Target, a cyanobacterial CP12 domain-containing protein: MGWFSKPKIENELGQYLPDSDAQPCTESEEIGARNRSQAQKKCEKTAEEYGGTDAQVSPTDRAGRWDCKFKVWR

Starting binder, a nanobody: QVQLVESGGGLVQAGGSLRLSCAASGYTDGISEMGWYRQAPGKERELVAGIFLKVGRTYYADSVKGRFTISRDNAKNTVYLQMNSLKPEDTAVYYCAANEYRGTFRRYWGQGTQVTVSS

Modelled complex:
């Protein structure tokens, strides 16, 4: 099934080895934004460029600079 | 839906170099990351190097840092692994992998190419 089959298609026989299951890893990037709302939106876009998910921002010591963290799968 | 074809493997003396290629075809616009894994006899498959295709950021296993370089040619939908200063311990079947994330993670694998490093 086209629109749905690619998210649901996991080969049960596994065209992959059991010991190579994808695992979440945290990536991070410092970004600039005027406030938390804008930082969060920018972080979500940044994560999308990596193919990542679960973007979250936290402030840094410097005003207007944010720590953007997200999960990728390797 | 995505096919990966590796090339460039072979036999080489220790200290030598090889360049592996992995060409991706099919519906590749959802692929966010490509990389190389290897598996030696009796061992588990392990990550060697990877690249996030859009941003160009790379990462390497500690055992190959400084010797191997991953790169990309987006116009050809191809990634390369330049392997320098090869050691017998690098002997393995090398597999190309491509990661797709569109709500659910999916990985595609190539057929593998043998790299043998003799002393």
């Amino acid at each position: 099934m086209g629109w749905f089959s690619k998210p649901k298609i996991e080969n049960e026989l596994g065209q992959y080895l059991p010991d190579s299951d994808a695992q979440p890893c945290t990536e991070s990037e410092e970004i600039g934004a005027r406030n938390r709302s804008q930082a969060q939106k920018k972080c979500e876009k940044t994560a999308e460029e990596y193919g990542g998910t679960d973007a979250q921002v936290s402030p840094t010591d410097r005003a207007g600079r944010w720590d953007c963290k997200f999960k990728v799968w390797r | 839906q995505v096919q990966l074809v590796e090339s460039g493997g072979g036999l080489v003396q220790a200290g030598g170099s090889l360049r592996l290629s992995c060409a991706a075809s099919g519906y590749t616009d959802g692929i966010s990351e490509m990389g190389w894994y290897r598996q030696a006899p009796g061992k588990e498959r392990e990550l060697v190097a990877g690249i996030f295709l859009k941003v160009g950021r790379t990462y390497y296993a500690d055992s190959v840092k400084g010797r191997f370089t991953i790169s990309r040619d987006n116009a050809k939908n191809t990634v390369y692994l330049q392997m320098n200063s090869l050691k017998p311990e690098d002997t393995a079947v090398y597999y190309c992998a491509a990661n797709e994330y569109r709500g659910t993670f999916r990985r595609y694998w190539g057929q593998g190419t043998q790299v043998t490093v003799s002393s």

The site spanned the target's helical Glu49 and Tyr50, strand residues including Lys8, Glu27 and Val72 to Arg74, and loop residues such as Pro7, Asp19 and Ala22. Every structure and binding effect here was computed, not measured.

Numbering runs sequentially along each chain. Mutated residues belong to the binder and their contact partners to the target. Each candidate was compared with the reference, the best design up to that point.

## Candidate 1: position 57

The first mutation was arginine 57 to lysine, in CDR2 of a starting design that could not be placed reliably on the target. Predicted binding was stronger, and this became the reference. Lys57 formed a salt bridge with Glu27 and lay against Tyr50. Both side chains are positive, so the slimmer lysine may simply have fitted better.

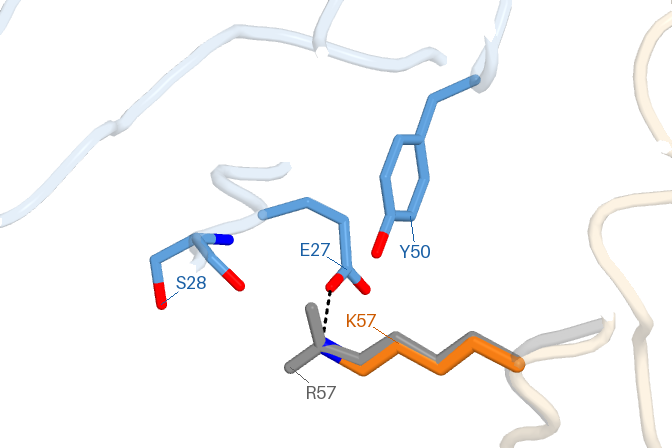
Arginine 57 to lysine near target Glu27, Ser28 and Tyr50, with the old binder overlaid on the new pose (old side chain gray, new orange, target residues blue). Only one of the repeated predictions is pictured each time, with dashes for its possible hydrogen bonds; the description keeps to bonds found in a majority of the models.

## Candidate 2: positions 99 and 107

In CDR3, asparagine 99 to methionine was paired with arginine 107 to valine. Asn99 had hydrogen-bonded to the backbone of Trp73, and Arg107 to that of Arg74. The candidate ranked worse, and its placement became uncertain. Neither new side chain can donate a hydrogen bond, which may explain the decline.

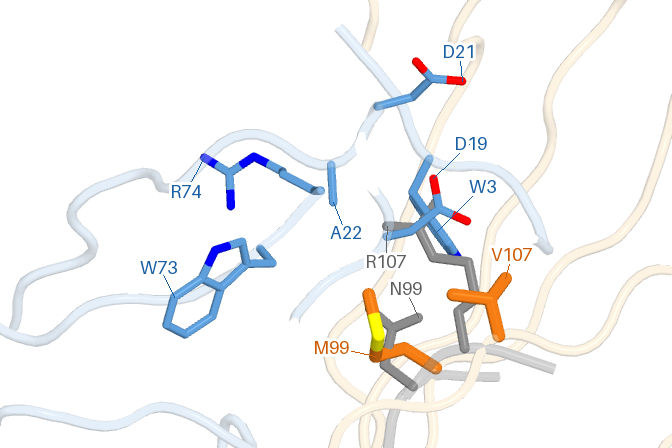
Asparagine 99 to methionine and arginine 107 to valine near target Asp19, Asp21, Trp73 and Arg74.

## Candidate 3: position 54

Lysine 54 to arginine changed a CDR2 residue resting on Glu49. Predicted binding was essentially unchanged, and Lys54 stayed. Arginine made the same contact, suggesting that either long, positive side chain suited this acidic neighbor.

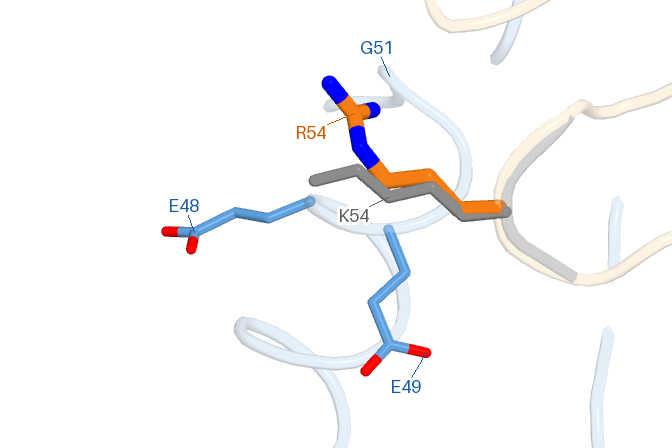
Lysine 54 to arginine near target Glu48, Glu49 and Gly51, with the old binder overlaid on the new pose.

## Candidate 4: positions 32 and 105

Serine 32 to glutamate came with phenylalanine 105 to tyrosine. Ser32, in CDR1, had grazed Tyr50 and Gly51, while Phe105 had leaned on Ala22 and Trp73. Predicted binding weakened, and no dependable pose emerged. Either an acid near the target's Glu49 or a hydroxyl on a nonpolar patch could have been responsible.

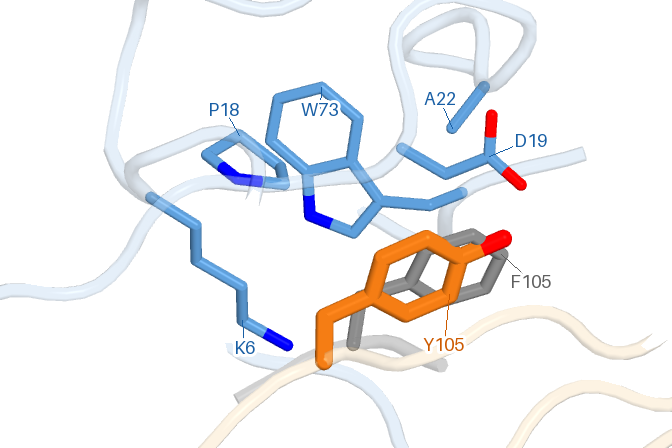
Phenylalanine 105 to tyrosine near target Asp19, Ala22 and Trp73.

## Candidate 5: position 107

Arginine 107 to tyrosine replaced a side chain that lay along Arg74 and bonded to its backbone. This ranked worse, leaving the pose unresolved. Arginine's reach and charge probably suited the target's chain end at Arg74 and the nearby Asp19 and Asp21.

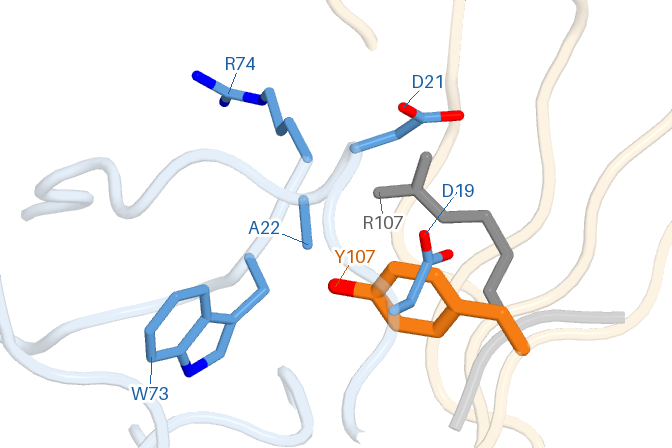
Arginine 107 to tyrosine near target Asp19, Asp21 and Arg74, with the variant overlaid on the earlier pose.

## Candidate 6: position 32

Serine 32 to histidine enlarged the residue skimming Tyr50 and Gly51. The ranking hardly moved, so serine was retained. Histidine touched both more fully, but that extra contact apparently added little.

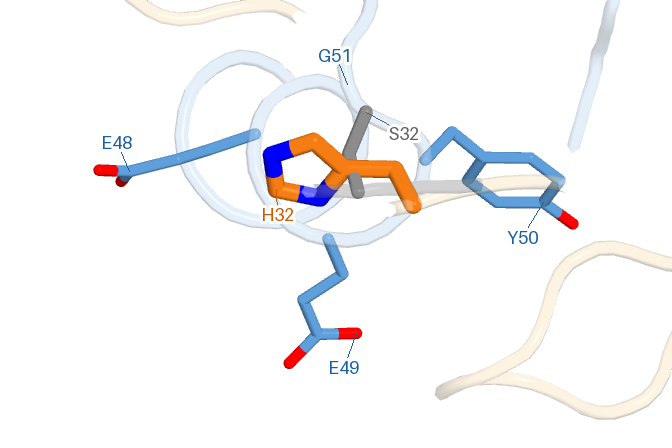
Serine 32 to histidine near target Glu49, Tyr50 and Gly51.

## Candidate 7: positions 52 and 105

This candidate combined phenylalanine 52 to tyrosine with phenylalanine 105 to leucine. Phe52, in CDR2, had sat against Glu27, Tyr50 and Val72, and Phe105 against Ala22 and Trp73. It ranked better, and both mutations entered the reference.

In a shifted pose, Tyr52 hydrogen-bonded to Glu27 and Arg74 while still contacting Tyr50. Leu105 nestled against Pro7 and Trp73, its backbone bonding to that of Lys8. The added hydroxyl, the smaller hydrophobic side chain or both may have helped.

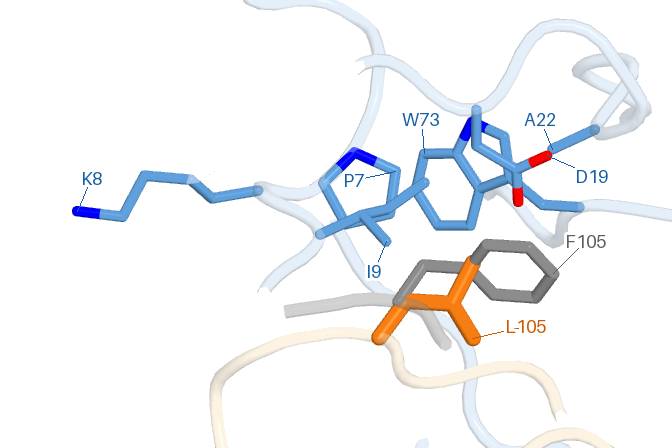
Phenylalanine 105 to leucine near target Pro7, Lys8, Ala22 and Trp73.

## Candidate 8: positions 55 and 106

Valine 55 to serine accompanied arginine 106 to lysine. Val55 had covered Glu49 and Tyr50, whereas Arg106 only brushed Glu10. Predicted binding was far weaker, with no trustworthy placement. Losing valine's nonpolar surface against the helix was a plausible cause, though neither mutation was tested alone.

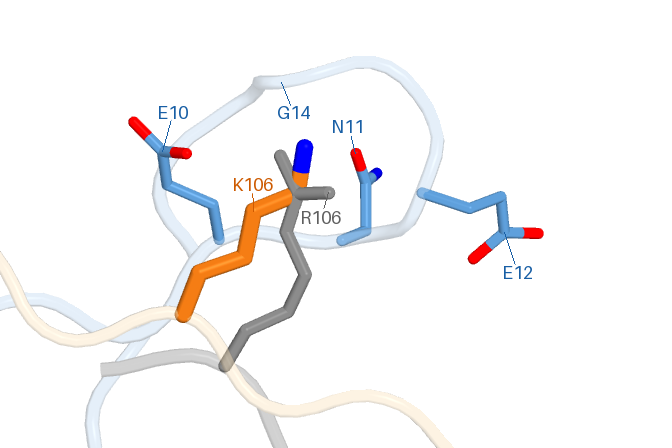
Arginine 106 to lysine near target Glu10, Asn11 and Glu12.

## Candidate 9: positions 55 and 105

Next came valine 55 to isoleucine, beside Glu49 and Tyr50, and leucine 105 to asparagine, beside Pro7 and Trp73. The pair ranked far worse.

Ile55 kept valine's contacts, but Asn105 only grazed Leu17 and Trp73, and its backbone bond to Lys8 was gone. The pose moved, and the binder's Trp109 gained a hydrogen bond to Asp19 while its Tyr101 left Thr53. A polar amide on a hydrophobic patch seemed the likelier problem.

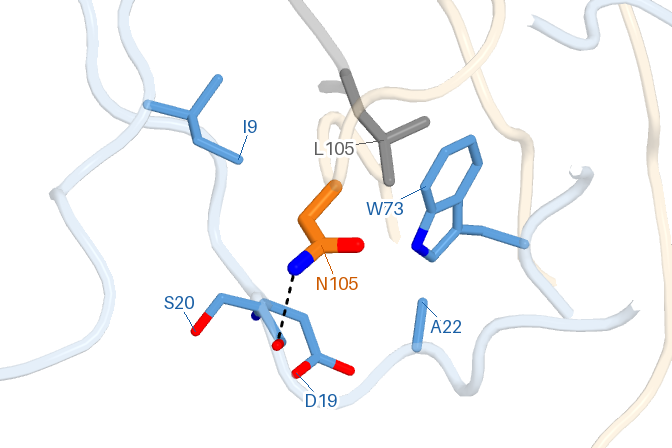
Leucine 105 to asparagine near target Ile9, Ala22 and Trp73, with the old binder overlaid on the new pose.

## Candidate 10: position 33

Glutamate 33 to histidine altered a CDR1 residue in slight contact with Trp73 and Arg74. Stronger predicted binding made this the new reference. His33 hydrogen-bonded to the Trp73 backbone, and a shift brought the binder's Arg45 against Asp21. The benefit may have come less from the new bond than from removing a negative charge beside backbone carbonyls.

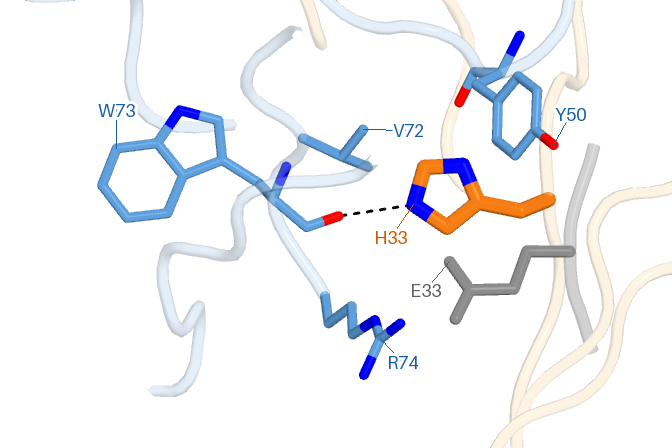
Glutamate 33 to histidine near target Tyr50, Trp73 and Arg74.

## Candidate 11: position 54

Lysine 54 to arginine was tried on the updated reference, where lysine still rested on Glu49. It ranked about the same and was not kept. Arg54 only skimmed Glu48 and Glu49, and the binder's Arg45 left Asp21 as the pose moved. These contacts appeared to matter little.

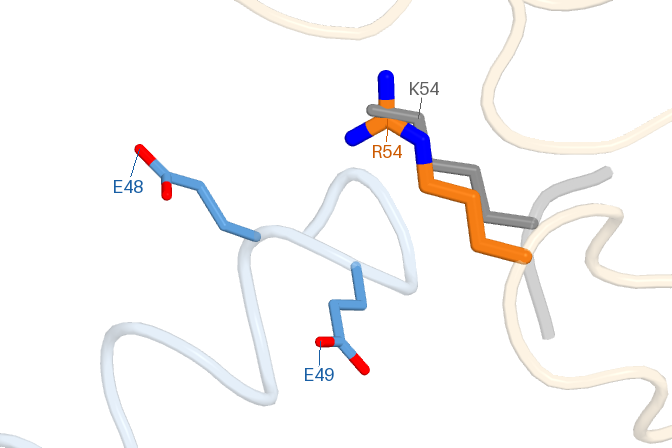
Lysine 54 to arginine near target Glu48 and Glu49.

## Candidate 12: positions 52 and 101

Tyrosine 52 to glutamine was joined by tyrosine 101 to histidine. Tyr52 had bonded to Glu27 and Arg74 and lain against Tyr50 and Val72, while Tyr101 had contacted Gly51. Predicted binding became much weaker, and the pose uncertain. Glutamine can hydrogen-bond but lacks a ring to fill that space, a likely cost, although His101 may have contributed.

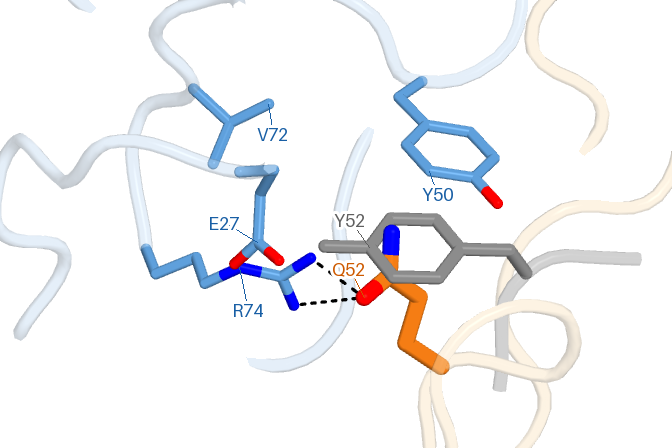
Tyrosine 52 to glutamine near target Glu27, Tyr50, Val72 and Arg74.

## Candidate 13: positions 32 and 106

Serine 32 to glycine and arginine 106 to serine shortened two side chains. Ser32 had lightly touched Glu49, Tyr50 and Gly51, and Arg106 had rested on Tyr16. The result ranked worse. Neither replacement held a lasting contact, and the binder's His33 lost its bond to Trp73 in the altered pose. Lost surface or a more flexible CDR1 could account for this.

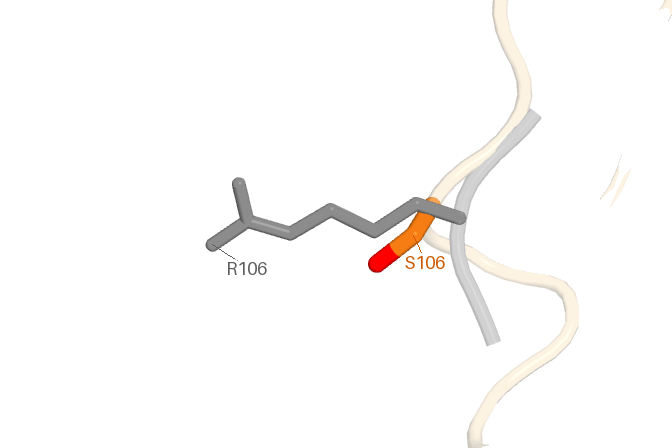
Arginine 106 to serine, with the old binder overlaid on the new pose and no target residue close enough to draw.

## Candidate 14: positions 59 and 105

Tyrosine 59 to phenylalanine, against Arg74, was combined with leucine 105 to arginine, against Trp73. Predicted binding was weaker. Phe59 preserved its contact, but Arg105 left Trp73 and merely brushed Tyr16, Leu17 and Thr53. A charged side chain probably suited leucine's spot poorly, though the missing hydroxyl at 59 could also have mattered.

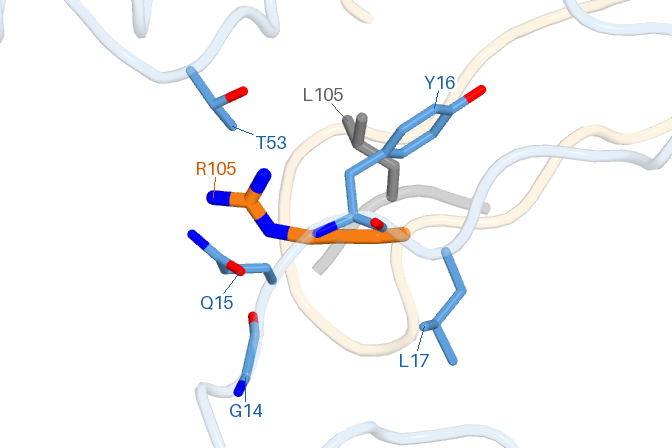
Leucine 105 to arginine near target Tyr16, Leu17 and Thr53, with the old binder overlaid on the new pose.

## Candidate 15: position 33

Histidine 33 to isoleucine replaced the side chain bonded to the Trp73 backbone. The candidate ranked level with the reference, which kept histidine. Ile33 made only faint contact with Tyr50 and Trp73. The hydrogen bond therefore seemed dispensable, supporting the idea that removing glutamate had been what counted.

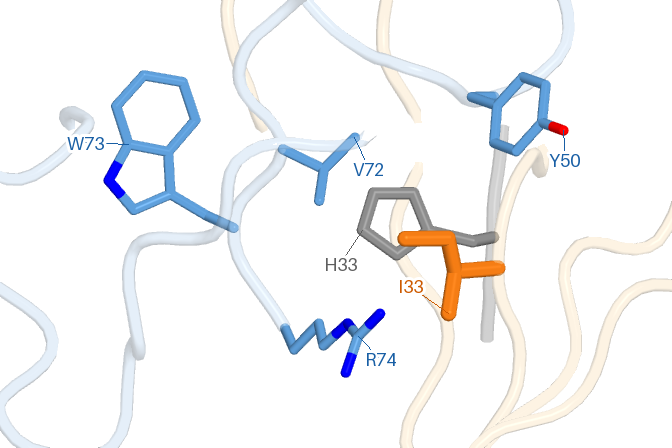
Histidine 33 to isoleucine near target Tyr50, Val72 and Trp73.

## Candidate 16: positions 55 and 99

Valine 55 to tyrosine came with asparagine 99 to arginine. Val55 had rested on Tyr50, and Asn99 by now only grazed Trp73. This candidate ranked worse.

Yet Tyr55 hydrogen-bonded to Glu49, and Arg99 to the Trp73 and Arg74 backbones. As the pose shifted, the binder's Tyr37 bonded to the Arg74 backbone, and its Lys54 and Lys57 formed salt bridges with Glu49 and Glu29. Its Arg45 lost a salt bridge with Asp21. The contacts did not explain the outcome.

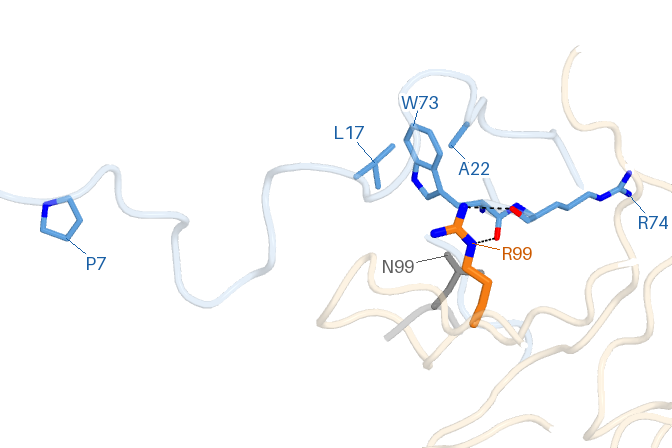
Asparagine 99 to arginine near target Pro7, Ala22, Trp73 and Arg74.

## Candidate 17: position 52

Tyrosine 52 to glutamate exchanged the ring lying among Glu27, Tyr50, Val72 and Arg74 for an acid. Predicted binding was far weaker, and the binder could not be placed with confidence. Glutamate probably both lost the ring's packing and repelled Glu27.

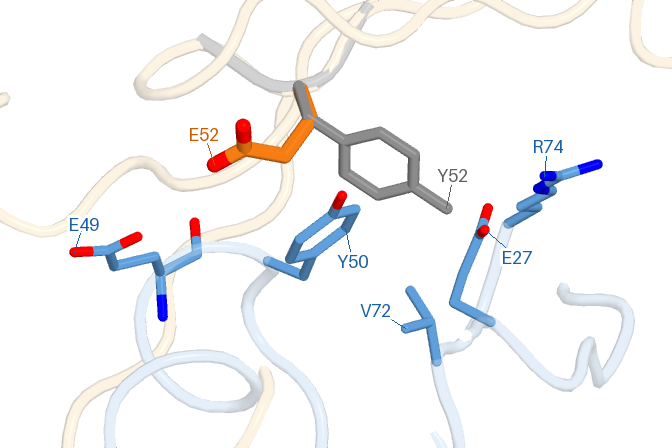
Tyrosine 52 to glutamate near target Glu27, Tyr50, Val72 and Arg74, with the variant overlaid on the earlier pose.

## Candidate 18: positions 99 and 104

Asparagine 99 to tryptophan was paired with threonine 104 to valine. Asn99 had scarcely reached Trp73, and Thr104 had no consistent partner. The candidate ranked better, and both mutations were kept.

Trp99 fitted against Pro7, Ala22, Trp73 and Arg74, and Val104 met Lys8. With the pose adjusted, the binder's Lys57 bonded to the Ser28 backbone and its Arg106 reached Lys8, while its Arg45 left Asp21 and its Arg107 lost the bond to Arg74. The broad indole ring plausibly filled a largely nonpolar hollow, but its share could not be separated from valine's.

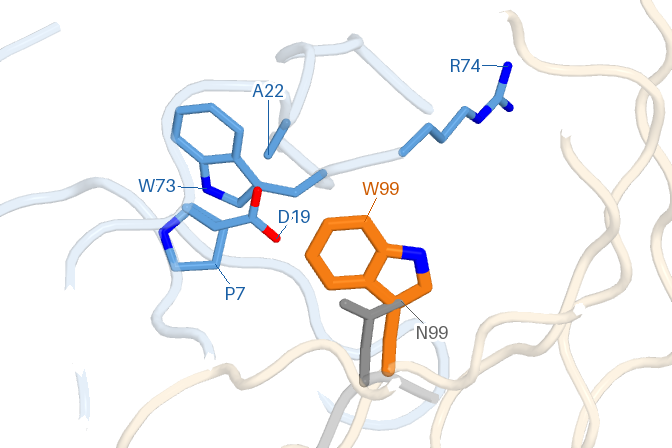
Asparagine 99 to tryptophan near target Pro7, Ala22, Trp73 and Arg74.

## The resulting design

Candidate 18 was the best overall, ranking far better than the start and having a confidently predicted interface. It carried the mutations to His33, Tyr52, Lys57, Trp99, Val104 and Leu105.

Final binder: QVQLVESGGGLVQAGGSLRLSCAASGYTDGISHMGWYRQAPGKERELVAGIYLKVGKTYYADSVKGRFTISRDNAKNTVYLQMNSLKPEDTAVYYCAAWEYRGVLRRYWGQGTQVTVSS

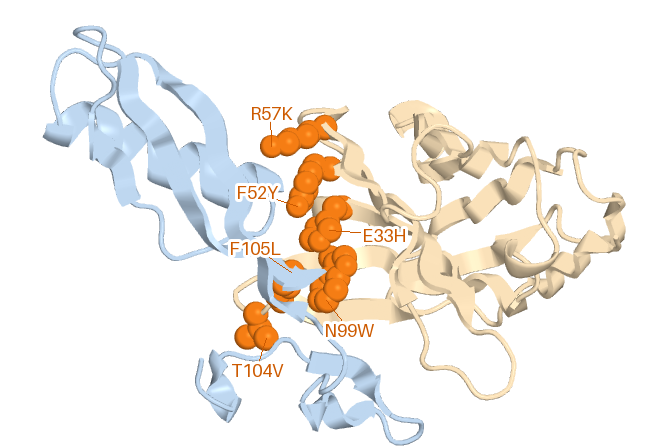
The final complex, with the target pale blue, the binder pale orange and side chains that differ from the start as orange spheres.

In CDR2, the predictions favored tyrosine at binder position 52, with its ring against the target's Tyr50 and Val72 and its hydroxyl bonding to Glu27 and Arg74. They preferred lysine at 57, paired with Glu27. Valine at 55 covered Glu49 and Tyr50, and its replacements, all tested alongside other mutations, fared worse.

In CDR3, they favored hydrophobic side chains, with tryptophan at 99 and leucine at 105 against the target's Pro7 and Trp73, and valine at 104 against Lys8, though each arrived as part of a pair. Arginine was preferred at 107, where it finally formed a salt bridge with Asp19. The backbones of binder residues 105 and 107 both bonded to that of Lys8.

The predictions tolerated serine or histidine at 32, histidine or isoleucine at 33, and lysine or arginine at 54. They argued against glutamate at 33 or 52 and tyrosine at 107 and, less directly, against polar or charged side chains at 105.